The target was the cell wall hydrolase SleB domain-containing protein from a Prolixibacteraceae bacterium.

Target sequence: MDGRKPLQDYAEITFMALTIWREARGESMIGKAGVAHSILNRVKHPKWWGKTVMEVLFKKWQYSSLTDPNDPQLTTWPKSDPLWRECLTVAHDVYYGLMDNPVPGSDSYHDISIPSPKWATPDMFVRQVGRLKFYNVDKDYEA

Starting minibinder sequence: SNVMKIIKFLYKVFRLYFKDLFDEYDDGEVVVIDEEAVNKALEKFAKQAGLTLEELQEELEKMILEGQ

All structures and binding effects described here were computed, and would need experiments to confirm them.

Seemingly, the Y11R+E24M variant's predicted affinity for the target was far lower than that of the starting design, which remained the incumbent. Binder Y11, in helix 1, had rested against target F15, F58 and W77 and hydrogen-bonded to the backbone of target L66, while binder E24 had no lasting contact. The variant could not be placed reliably. A charge among those aromatic rings was the likelier cause, though the substitutions were not tested separately.

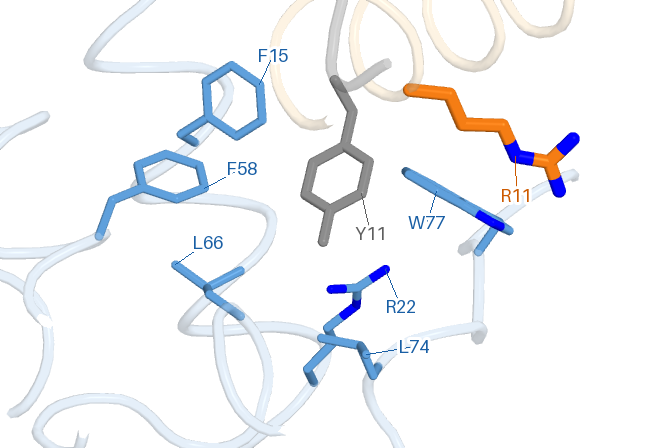
Y11R laid onto the earlier design's pose, with the old side chain in gray, the new one in orange, and target residues including F15, F58 and W77 in blue. Dashes in these pictures mark polar contacts in a single prediction; only those that persist from model to model count as bonds in the text.

For the Q57L variant, the interface was predicted to bind far worse. In the incumbent, Q57 in helix 3 lay against target P6, L7 and Y10. With leucine there was no dependable model of the complex, so a need for a polar side chain at this site could only be inferred.

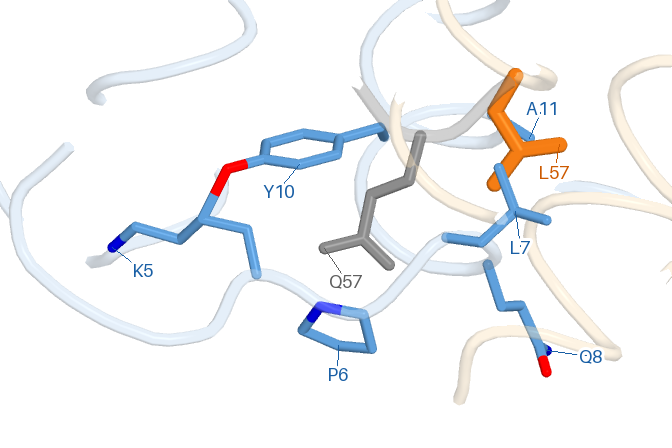
Q57L overlaid on the earlier design's pose, near target P6, L7 and Y10.

In the E61V variant, the modelled interaction was greatly weakened. Binder E61, one turn further along helix 3, had both touched and hydrogen-bonded to target Y10. This design also lacked a reliable binding mode. Valine, short and branched close to the backbone, may have reached the ring poorly or suited the helix less well.

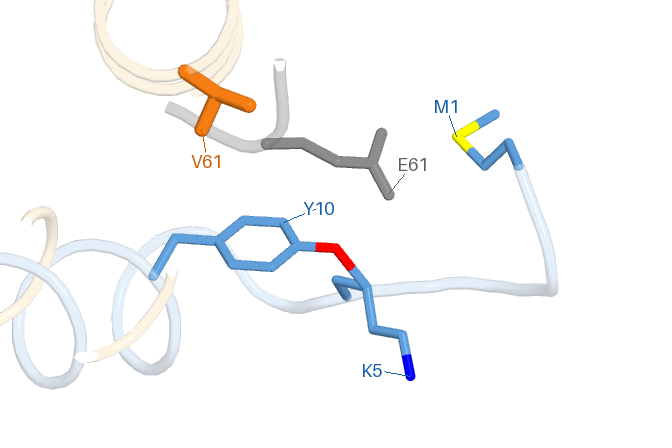
E61V overlaid on the earlier design's pose, with target M1, K5 and Y10.

Introducing E35N into the binder raised its predicted affinity, and this design became the incumbent. The glutamate in helix 2 had simply leaned on target Q8, whereas asparagine kept that contact and added a hydrogen bond. The shorter amide, able to donate as well as accept, probably matched the glutamine better. Among other adjustments, the backbone of binder I33 gained a hydrogen bond to target E55, and binder Y11 settled against target L66.

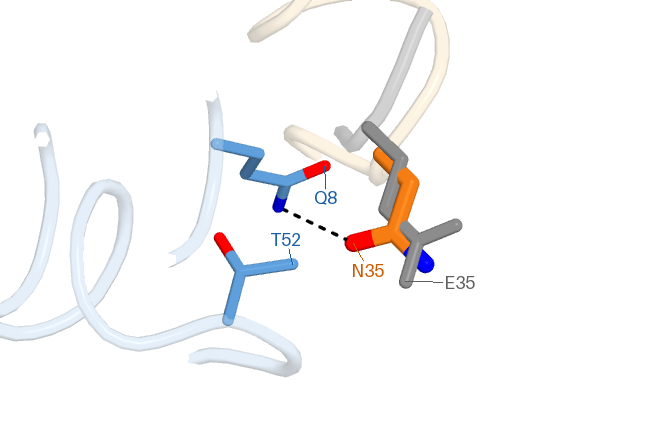
E35N with target Q8 and T52.

Compared with the incumbent, the K8E+I64L variant appeared to have much lower computed affinity. Binder position 8, in helix 1, stayed against target W77 despite the charge reversal. In helix 3, leucine retained the contacts of I64 with target Y10 and I13, but lost target H92 and a backbone hydrogen bond to target R85. Altered branching may have unseated this end of the helix, although K8E could also have contributed.

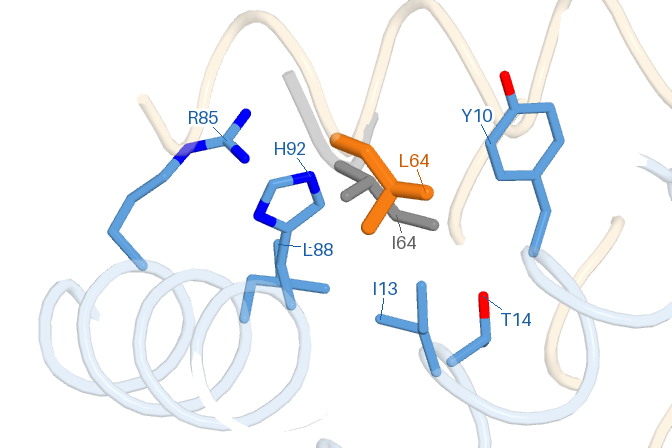
I64L with target Y10, I13, R85 and H92.

For the L56Q variant, predicted binding was far worse. Binder L56, in helix 3, had made a hydrophobic contact with target L7, but glutamine found no stable partner on the target. The binder shifted, and helix 1 lost contacts too, including the hydrogen bond from Y11 to the target L66 backbone. This suggested that nonpolar packing around target L7 helped to position the whole binder.

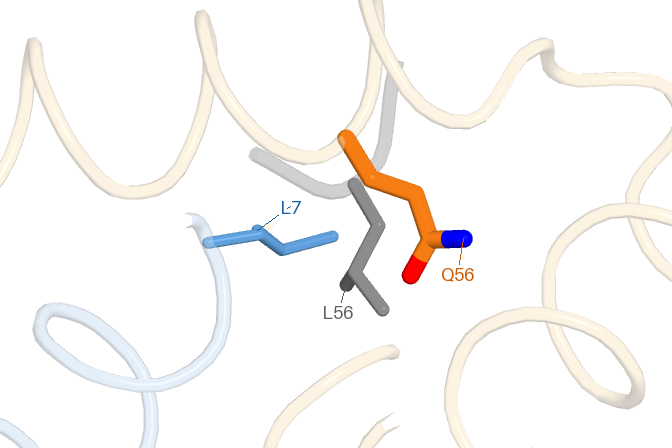
L56Q beside target L7.

In the Y11W+L42V variant, the computed interaction was weakened. Tryptophan stayed among target F15, F58 and W77 and reached L74, but gave up the tyrosine's hydrogen bonds to target R22 and the L66 backbone, along with its packing against L66. In helix 2, binder L42 had spanned target L7, Q8 and A11, whereas the shorter valine reached only L7. Either change could have accounted for the decline.

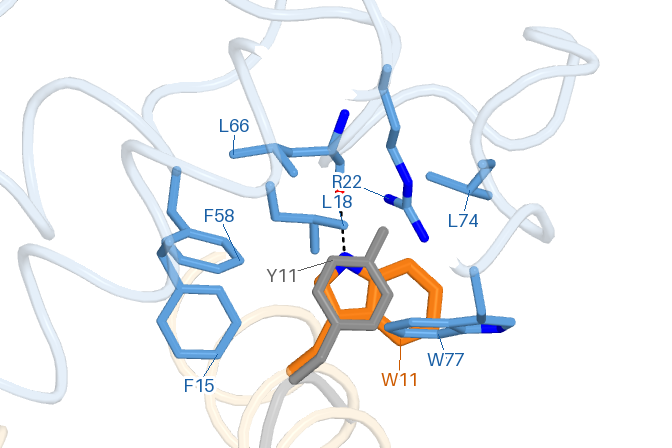
Y11W among target F15, R22, F58, L66, L74 and W77.

Introducing I7Y+I33K into the binder sharply lowered its expected affinity. In helix 1, I7 had touched only target T14, and tyrosine extended to F15, L18, W77 and W84 as well. In the binder's loop, however, lysine merely grazed target E55, and the backbone hydrogen bonds that I33 had made to target T52 and E55 disappeared. A loosened loop, crowding by the tyrosine, or both may have outweighed the added contacts.

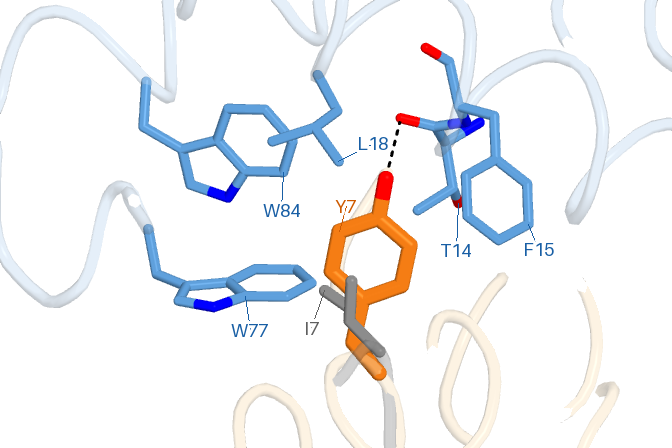
I7Y with target T14, F15, L18, W77 and W84.

The L56F variant's affinity, as modelled, was far below the incumbent's. Phenylalanine still met target L7, as leucine had, but neighbouring binder L53 lost its own contact with that residue. A new salt bridge between binder E54 and target R4 did not compensate. Taken with L56Q, this implied that position 56 needed leucine's size and shape as well as its hydrophobicity.

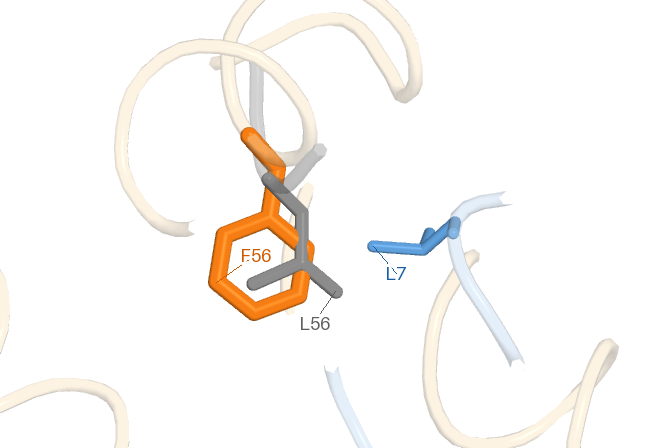
L56F beside target L7.

For the Y11F variant, the interface was predicted to bind better, and the substitution joined E35N in the incumbent. Removing the hydroxyl cost the hydrogen bonds to target R22 and the L66 backbone. Yet the ring kept target F15, F58, L66 and W77 and now also nestled against L18, R22 and L74. This largely hydrophobic pocket apparently gained more from a snug, nonpolar ring than from a hydroxyl that had to shed water to enter.

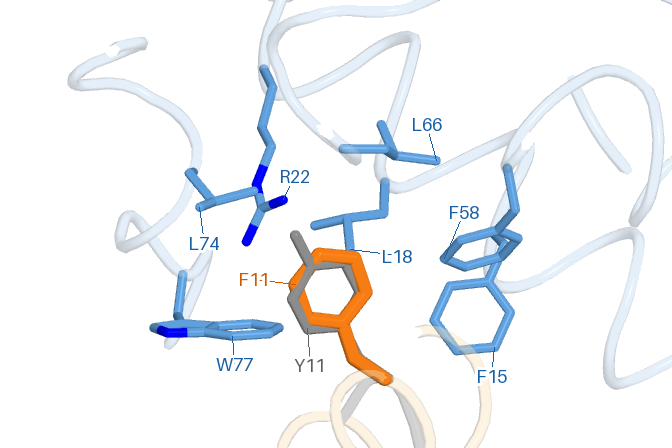
Y11F among target F15, L18, R22, F58, L66, L74 and W77.

In the Q57E variant, the predicted interaction was weakened. Glutamate remained against target L7 and Y10, but the hydrogen bond to the target backbone moved from K5 to L7. In helix 2, binder N39 lost a hydrogen bond to target Q8, and binder L42 parted from target A11. Those indirect losses may have mattered more than the local exchange.

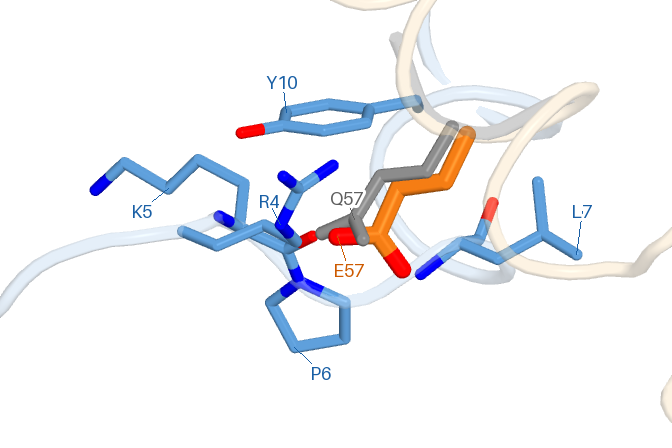
Q57E with target R4, K5, P6, L7 and Y10.

Introducing V38H into the binder greatly lowered its computed affinity. Like valine, histidine at this helix 2 site touched target Q8 and M54, but Q8 lost its hydrogen bond with binder N39 and its contact with binder L42. The larger, more polar ring plausibly disturbed the fit of its neighbours around that glutamine.

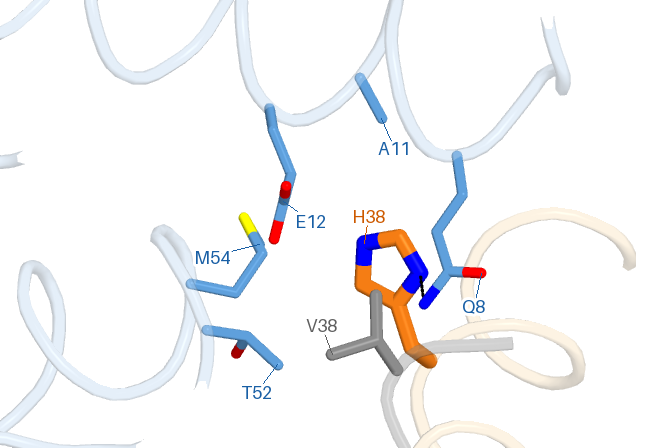
V38H with target Q8, A11, E12, T52 and M54.

Seemingly, the I7V+L10M variant's predicted affinity was higher than the incumbent's, and both substitutions were carried forward. These helix 1 positions kept their partners, with V7 against target T14 and M10 against target F15. Binder M4 traded target W77 for W84, and binder F14 lost target F58. A smaller residue near a more flexible one may have let the helix seat better, but the contacts did not clearly explain the gain, and neither substitution was tested alone.

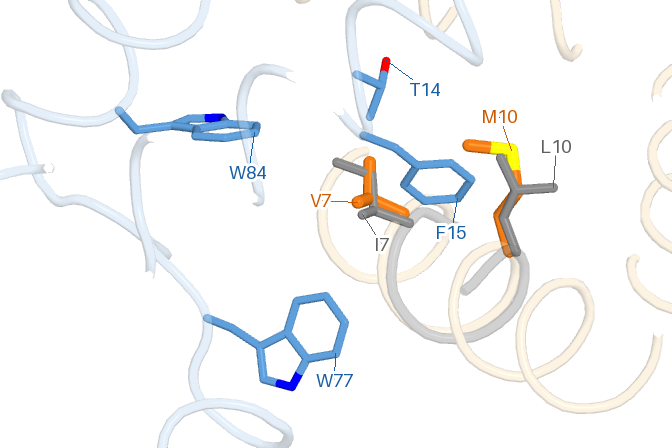
I7V+L10M with target T14, F15, W77 and W84.

For the E54D variant, modelled binding was essentially no different, so the incumbent stayed. Aspartate in helix 3 formed a salt bridge with target R4, just as glutamate had. The long, flexible arginine could presumably accommodate either length of acidic side chain.

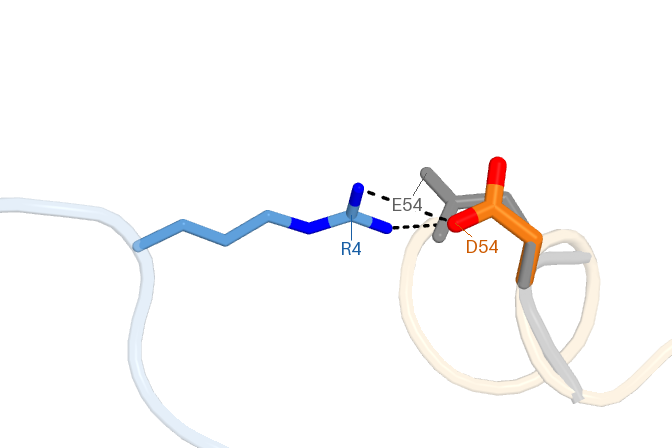
E54D beside target R4.

In the V32E variant, the computed interaction was preserved at about the same strength, and the substitution was not retained. Binder V32, in the loop, had lain against target K51, and glutamate added a salt bridge to that contact. Ion pairs at a protein surface compete with water, which may explain why this one brought no clear benefit.

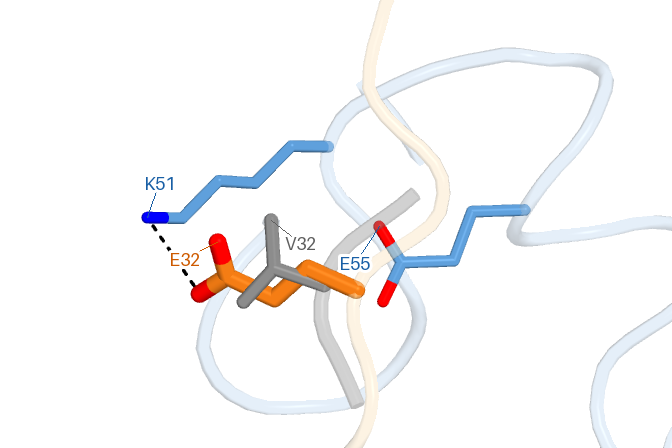
V32E with target K51 and E55.

Introducing E61K into the binder kept its predicted affinity about level, leaving the incumbent in place. Lysine gave up the glutamate's salt bridge with target R4 and hydrogen bond to target Y10, but still lay along the Y10 ring. Set beside E61V, which was made in an earlier background, this suggested that a long, helix-compatible side chain mattered more here than the sign of its charge.

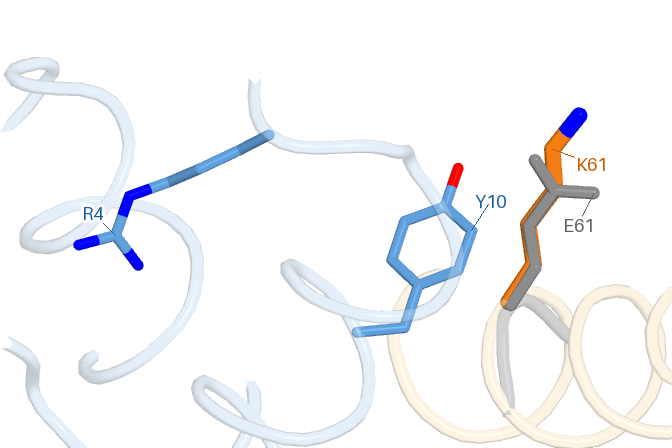
E61K with target R4 and Y10.

When Q57E was revisited with I7V+L10M present, the variant's computed affinity seemed about the same as the incumbent's, and it was not adopted. The hydrogen bond again moved from the backbone of target K5 to that of L7, and contact with target R4 lapsed. This time the helix 2 losses did not recur, so the substitution's cost apparently depended on the surrounding design.

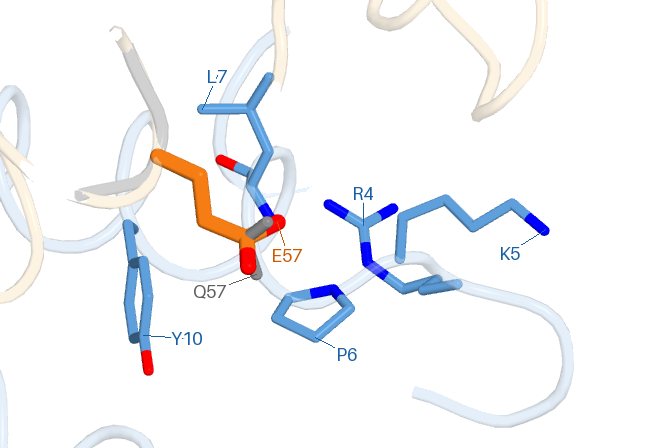
Q57E near target R4, K5, L7 and Y10.

For the Q57E+E61K variant, the interface was predicted to bind about as well as the incumbent's, and neither substitution was kept. Binder E57 still touched target L7 and Y10, and binder K61 touched Y10, but the hydrogen bonds and salt bridge of the original pair were gone. Binder N35 also lost its hydrogen bond to target Q8. Packing therefore seemed to sustain this region more than any single polar bond did.

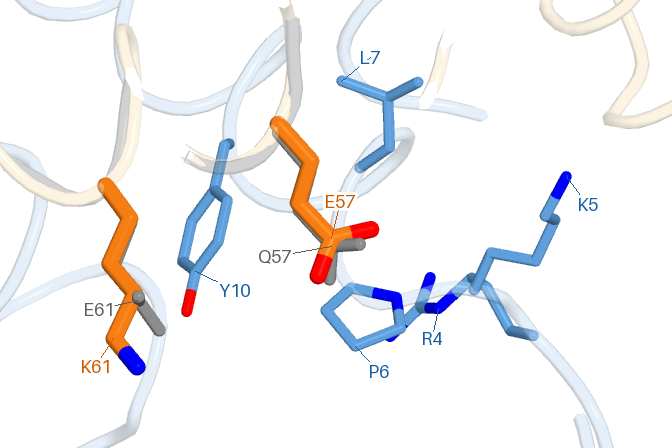
Q57E+E61K with target R4, K5, P6, L7 and Y10.

The best design overall carried I7V+L10M+Y11F+E35N. Its interface was modelled with confidence, and it was predicted to bind far better than the starting design.

Final sequence: SNVMKIVKFMFKVFRLYFKDLFDEYDDGEVVVIDNEAVNKALEKFAKQAGLTLEELQEELEKMILEGQ

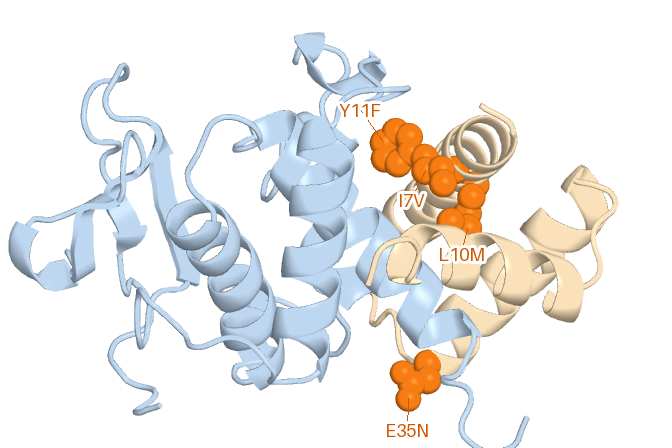
The whole final complex, with the target in pale blue, the binder in pale orange and the side chains that differ from the start as orange spheres.

The predictions favored closely fitted hydrophobic side chains on two patches of this target. In the pocket lined by target F15, F58, L66 and W77, phenylalanine was the best residue tried at binder position 11, with V7 and M10 favored as a pair beside it. Around target L7 and Q8, the models preferred leucine at binder position 56, a compact valine at 38 and asparagine at 35. The best design also kept binder L42 on that patch, I33 in the loop bonded to target T52 and E55, and I64 against target Y10, I13 and H92, although these were only ever changed alongside other substitutions. Near target Y10, long polar residues served well: glutamine at binder position 57, or glutamate in some backgrounds, and glutamate or lysine at 61.

The predictions argued against glutamine or phenylalanine at binder position 56, histidine at 38, leucine at 57 and valine at 61. Less certainly, because they came in pairs, they disfavored arginine or tryptophan at 11 and tyrosine at 7. Adding a salt bridge at binder position 32, or shortening the acid at 54, left expected affinity much the same.